Nanobody designs against an oxidized purine nucleoside triphosphate hydrolase

The target is oxidized purine nucleoside triphosphate hydrolase from Kickxellaceae, possibly a single domain of it: MAPLYTIIFPFEGDKDVSRVLLGLKKRGMGDGLWNGFGGKVEAGETIAACAHRELEEECGLQASRLEYVGVLYIASSSGIEYTIFVYTARGLTGELCESDEMRPQWFGVDELPYELTHTEAKLWWPTMLSGATFTARFVFDSDDLVEHCIEHASQSQLEQLQLKIVEDHNSRQTIS

The starting nanobody, numbered sequentially along its chain, is: EVQLVESGGGLVQAGGSLRLSCVASGITSPMIIVAWYRQPPGNERDWVATIVKGFTSYADSVKGRFTVSRDNAKNTLYLQMNSLEPEDTATYYCWDNTRKIWGQGTLVTVSS

Here is the predicted structure of the unmutated complex.
Amino acid sequence: MAPLYTIIFPFEGDKDVSRVLLGLKKRGMGDGLWNGFGGKVEAGETIAACAHRELEEECGLQASRLEYVGVLYIASSSGIEYTIFVYTARGLTGELCESDEMRPQWFGVDELPYELTHTEAKLWWPTMLSGATFTARFVFDSDDLVEHCIEHASQSQLEQLQLKIVEDHNSRQTIS
Amino acid sequence: EVQLVESGGGLVQAGGSLRLSCVASGITSPMIIVAWYRQPPGNERDWVATIVKGFTSYADSVKGRFTVSRDNAKNTLYLQMNSLEPEDTATYYCWDNTRKIWGQGTLVTVSS
């Protein structure tokens, strides 16, 4: 059963996409790498609620506008290992703060630290930055990315896909 | 006023190539996040490719066949389209995500 995750990319201002907030992972998986904010979806929690919760926990911010823009499948030869729902965030409030897990920093979107990100970031972050809605699949053999696929998806297609993924995930959790 | 104008569309046989251009006029700062979209007949506008500085991403349907690039001195975005297929038939639009503006579109028709 593939676990479900969220990842959130906050942007400065309501419509401006010139700067994005990233967090430097301070420990655990991805230590020393920059990423968006996020984590595992908990039982009984909606995907959007998870995104709001993780943003606040990891950098102290709330967002009045949280937009669901994509789905990532991280896979191996055995199939999907985990699924990540991608959000962008605007209308930020709260006090930006460093947490035990993340040190937040604003970056210009043309100055992103790709050499200190997960391998696939440089392949899909440009898509997200251009405001596209999409699905993506990244297939790894151990730590090596061997295949990737990014596809346009309409917002309605993304909404239907999230519903199916959540329903399938919940059904497998409750069969006993 | 800022305007994006696409050009280079036309009729081409399958297997052929075209190069689209998108020229930005009236801008006082460079384009930062720029993308190509396409709208096939009777369908929604679909994302095709994005360029941010030197980093590019491509929809799987065009990966390996299309190349997005830019010439900052001319404020121009390009889409080189190779190995064209009838399924590539669409109106192609350039999109400046920073300014939230679309070009007028240029029609590409790929015949069998």

All structures and binding outcomes here are computational predictions, and none comes from an assay.

With Thr50→Ile/Ser57→Arg in CDR2, predicted binding suffers badly. In the parent sequence, Thr50 rests against target Pro126 and Ser130 and hydrogen bonds to the latter, while Ser57 hydrogen bonds to target Thr127, including its backbone. The variant cannot be placed reliably. Losing small hydroxyl side chains beside this target helix may be the cause, though the two mutations cannot be separated here.

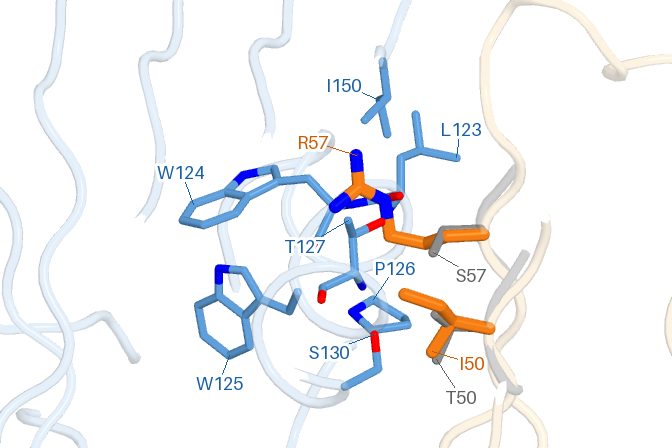
Thr50→Ile/Ser57→Arg laid onto the parent's pose near target Pro126, Thr127 and Ser130, with old side chains gray, new ones orange and target residues blue. In every panel, a dashed line is a polar contact in that particular model; only those that persist from model to model count as bonds in the text.

The Ile32→Tyr/Thr50→Gly variant is predicted to bind much worse. Ile32 in CDR1 lies against target Asp110, and tyrosine asks for more room there, while glycine removes the side chain through which Thr50 meets target Pro126 and Ser130. No dependable binding mode emerges, and either mutation could be responsible.

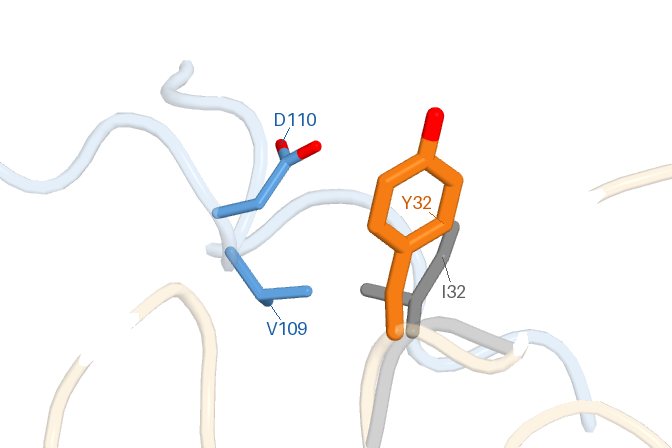
Ile32→Tyr laid onto the parent's pose beside target Val109 and Asp110.

Phe55→Tyr/Asn97→Tyr is predicted to be affinity-reducing. Tyr55 keeps the phenylalanine's contacts with target Tyr114 and Lys122. In CDR3, Asn97 hydrogen bonds to the backbone of target Leu129 and touches Ser130, whereas Tyr97 bonds to target Arg90 and lies against Ser130 and Gly131. That exchange may be unfavorable, but a cost from the added hydroxyl at binder position 55 cannot be excluded.

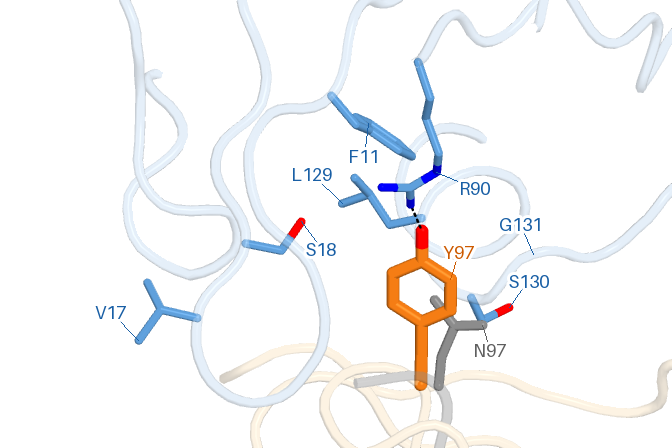
Asn97→Tyr among target Arg90, Leu129, Ser130 and Gly131.

Introducing Thr56→Arg into CDR2 sharply decreases the computed affinity. Thr56 only grazes target Lys122, and Arg56 makes no lasting contact with the target, so the contacts do not explain a loss this large. A positive charge near that lysine or a changed loop shape might contribute.

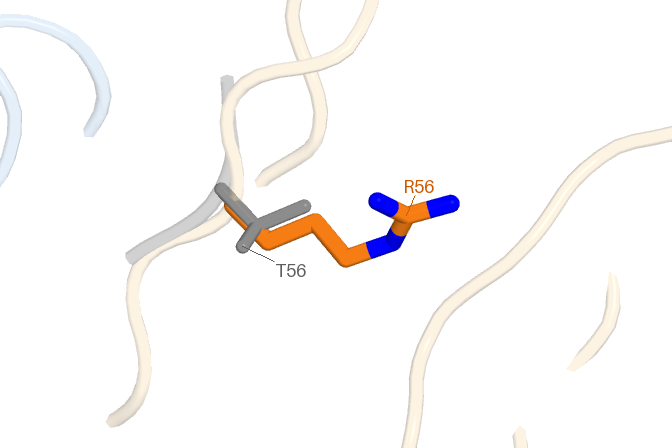
Thr56→Arg, with no target residue close enough to be drawn.

Consider Ser57→His/Ala59→Tyr. Relative to the parent sequence, predicted affinity is greatly lowered. Rings replace both the serine that bonds to target Thr127 and an alanine that just reaches target Ile150, and the complex no longer has a trustworthy geometry. Crowding is plausible, at either position or both.

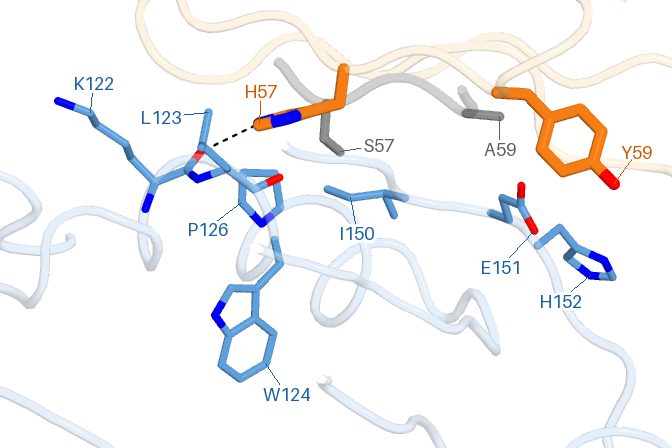
Ser57→His/Ala59→Tyr near target Leu123, Pro126, Ile150 and Glu151.

Between the parent sequence and Phe55→Val/Lys100→Gly, the better predicted binder is the parent, by a wide margin. Valine probably cannot fill the place of the Phe55 ring against target Tyr114 and Lys122. Glycine removes a positive charge near target Arg90 but may also loosen CDR3. The variant's placement is uncertain, as is each mutation's share of the loss.

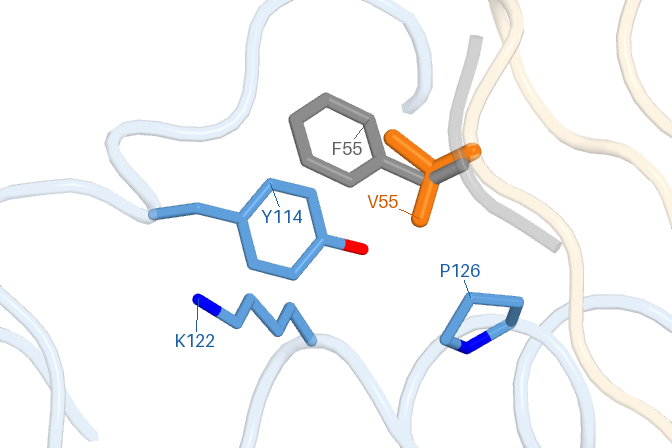
Phe55→Val laid onto the parent's pose beside target Tyr114, Lys122 and Pro126.

With Thr50→Lys/Tyr58→Val, modelled binding suffers severely, and no reliable complex is found. Lysine puts a long, charged chain where Thr50 fits against target Pro126 and Ser130. Tyr58 only brushes target Ile150, but its ring may support the binder's own structure, so the blame cannot be assigned to one position.

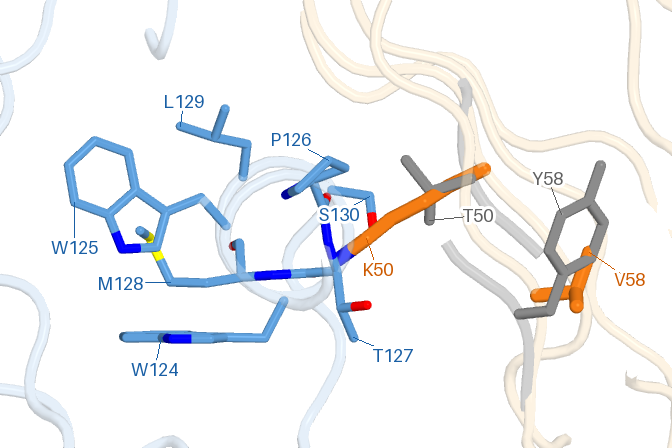
Thr50→Lys/Tyr58→Val laid onto the parent's pose along the target stretch from Trp124 to Ser130.

The Ile33→Thr variant is expected to bind far worse. Ile33 in CDR1 nestles among target Val17, Val109, Leu129 and Ser130, a mostly nonpolar patch. Threonine keeps the branched shape but is smaller and polar, and this mutation alone leaves the binder without a well-defined position on the target. The patch appears to need hydrophobic bulk.

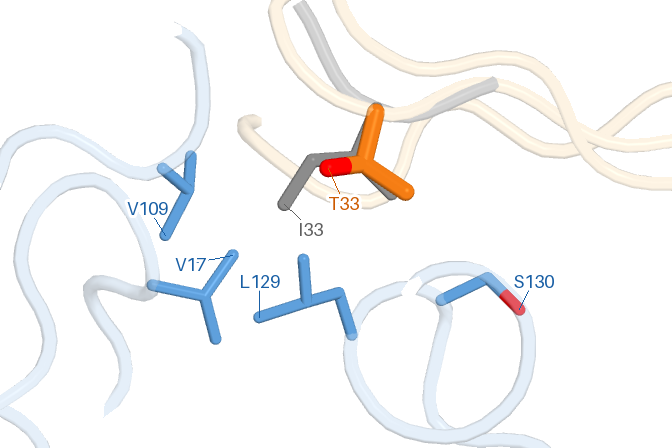
Ile33→Thr laid onto the parent's pose among target Val17, Val109, Leu129 and Ser130.

Ser57→Gln/Trp95→Thr is computed to be strongly affinity-reducing, with no credible binding mode. Glutamine can form hydrogen bonds, but may be too long to reproduce those of Ser57 with target Thr127. Threonine removes the CDR3 indole that bonds to the backbone of target Ser130. Either loss could suffice.

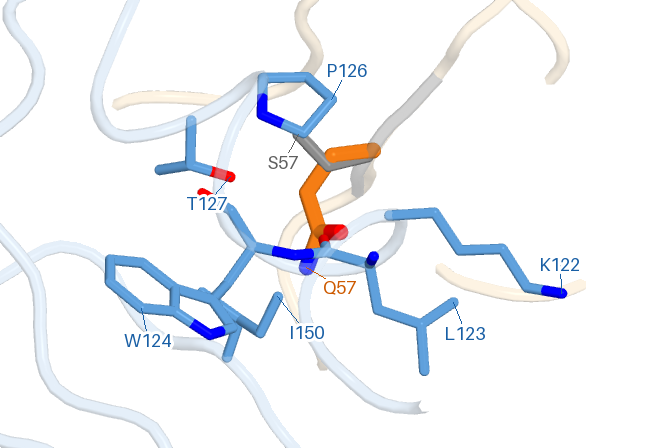
Ser57→Gln laid onto the parent's pose near target Leu123, Pro126 and Thr127.

Introducing Tyr58→Asp/Trp95→Tyr decreases the predicted affinity. Asp58 remains at the fringe of target Ile150. Tyr95 only skims target Ser130, and the binder's Tyr37 takes over the hydrogen bond to that backbone. Binder Ser57 still touches target Thr127, but trades its bond to that residue's backbone for one to target Leu123. These rearrangements apparently fail to make up for the pair of mutations.

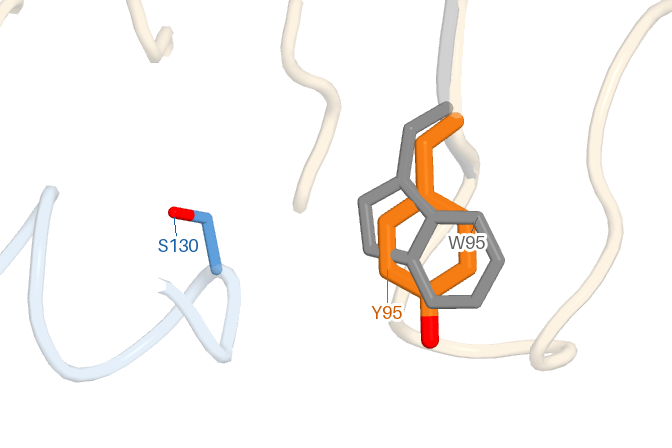
Trp95→Tyr beside target Ser130.

Consider Thr50→Ile by itself. Computed affinity is lowered drastically, and the binder again cannot be positioned with confidence. Isoleucine is branched like threonine, but is larger and cannot hydrogen bond to target Ser130. This mutation is enough for a large loss without Arg57. Together with the glycine and lysine designs, it suggests that both size and hydroxyl matter at position 50.

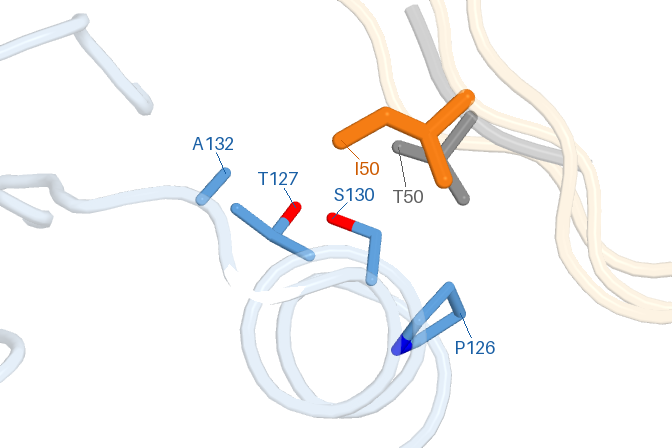
Thr50→Ile near target Pro126, Thr127, Ser130 and Ala132.

Of the parent sequence and the Thr98→Asn variant, the better predicted binder is the variant. Thr98 in CDR3 makes glancing contact with target Val17, and Asn98 extends this light touch to target Ser18 and Val109. Meanwhile, binder Lys53 loses its contact with target Asp110. The amide may suit this edge better, although such faint contacts hardly explain the gain. Asn98 is carried forward into the new parent sequence.

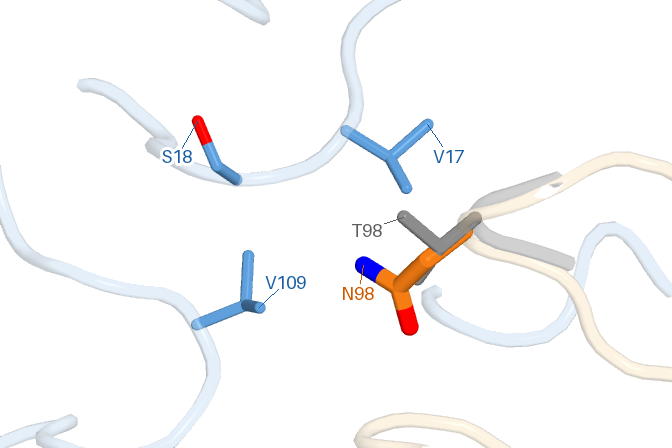
Thr98→Asn beside target Val17, Ser18 and Val109.

With Tyr58→Lys/Lys100→Arg, predicted binding suffers. Lys58 has the same marginal contact with target Ile150 as the tyrosine. Arg100 gains contact with target Lys15 and stays close to target Arg90, placing a positive charge between two others. Repulsion could account for the result, as could losing the Tyr58 ring.

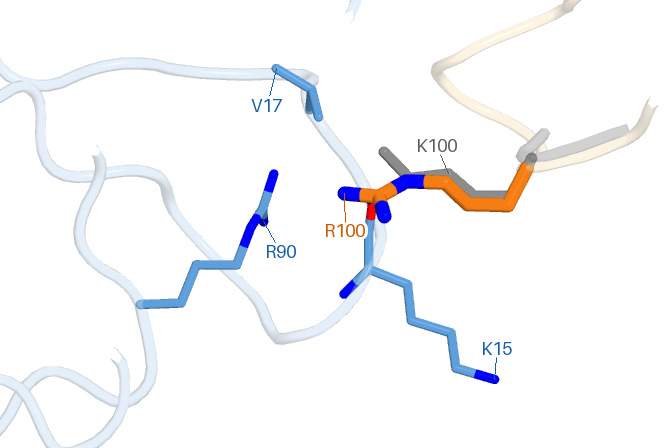
Lys100→Arg near target Lys15, Val17 and Arg90.

The Asn97→Arg/Asn98→Ser variant is predicted to bind about as well as the parent, which is retained. Arg97 gives up the bond to the backbone of target Leu129, keeps contact with Ser130 and reaches Val17. It also comes near target Arg90, while binder Lys100 no longer does. Ser98 only grazes target Asp16 and Val17. Gains and losses may be cancelling.

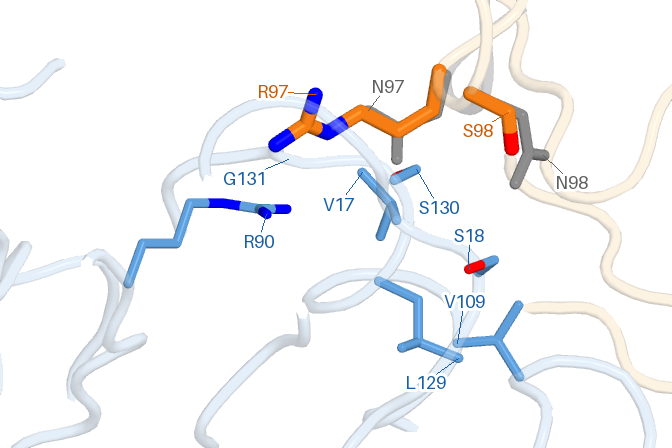
Asn97→Arg/Asn98→Ser near target Val17, Ser18, Arg90, Leu129 and Ser130.

Asn97→Arg/Lys100→Gln is predicted to be affinity-enhancing. Arg97 again forgoes the bond to target Leu129, and lies along target Val17, Ser130 and Gly131, still close to Arg90. Neutral Gln100 lightly touches target Lys15 and removes the lysine's charge from beside Arg90. Broader contact without extra net positive charge may be the advantage. This design also keeps Asn98, unlike the previous one, so Gln100 cannot be credited alone. Both mutations join the parent sequence.

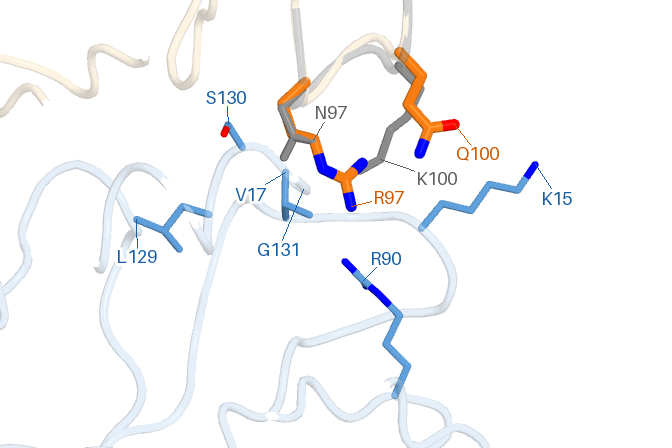
Asn97→Arg/Lys100→Gln near target Lys15, Val17, Arg90, Ser130 and Gly131.

Introducing Gly54→Asp/Ala59→Leu into CDR2 increases the modelled affinity. Position 54 has no persistent target contact before or after. Where Ala59 just reaches target Ile150, Leu59 rests against Glu151 in the same strand. That added contact is the visible explanation, but Asp54 could act through loop shape or charge. Both mutations are kept.

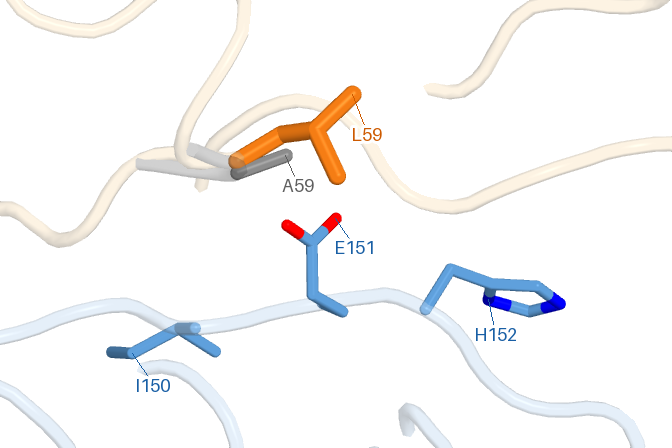
Ala59→Leu beside target Ile150, Glu151 and His152.

The best design overall carries Gly54→Asp/Ala59→Leu/Asn97→Arg/Thr98→Asn/Lys100→Gln. It is predicted to bind far better than the starting nanobody, with a confidently modelled interface. Its sequence is: EVQLVESGGGLVQAGGSLRLSCVASGITSPMIIVAWYRQPPGNERDWVATIVKDFTSYLDSVKGRFTVSRDNAKNTLYLQMNSLEPEDTATYYCWDRNRQIWGQGTLVTVSS

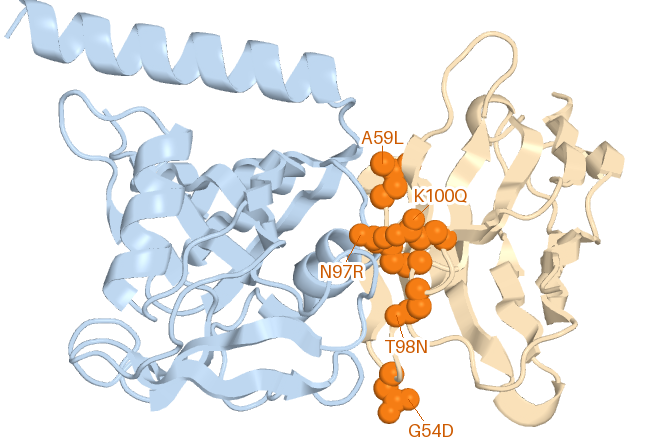
The whole final complex, with the target pale blue, the binder pale orange and side chains that differ from the start as orange spheres.

The predictions favor preserving the binder's fit around the target helix that carries Pro126, Thr127, Leu129 and Ser130. The firmest evidence is for hydrophobic Ile33 in the patch beside that helix and small, hydroxyl-bearing Thr50 at target Ser130, since each is costly to replace alone. Ser57 at target Thr127, Trp95 at the target Ser130 backbone and aromatic Phe55 against target Tyr114 and Lys122 also look worth keeping, though they are mutated only in pairs. The binder's Asp46, Trp47, Asp60 and Lys63 hold the target strand from His148 to His152, largely through backbone hydrogen bonds, and remain untested.

The predicted gains come at the margins. They favor amides at binder positions 98 and 100, which in the final model hydrogen bond to the backbones of target Val17 and Lys15, respectively. They also favor long Arg97 when paired with neutral Gln100, and Leu59 against the target strand when paired with Asp54. They argue against a polar residue at binder position 33, bulk at 50 or 57 and arginine at 56, and more tentatively against removing the Tyr58 ring or keeping a positive charge at 100 near target Lys15 and Arg90.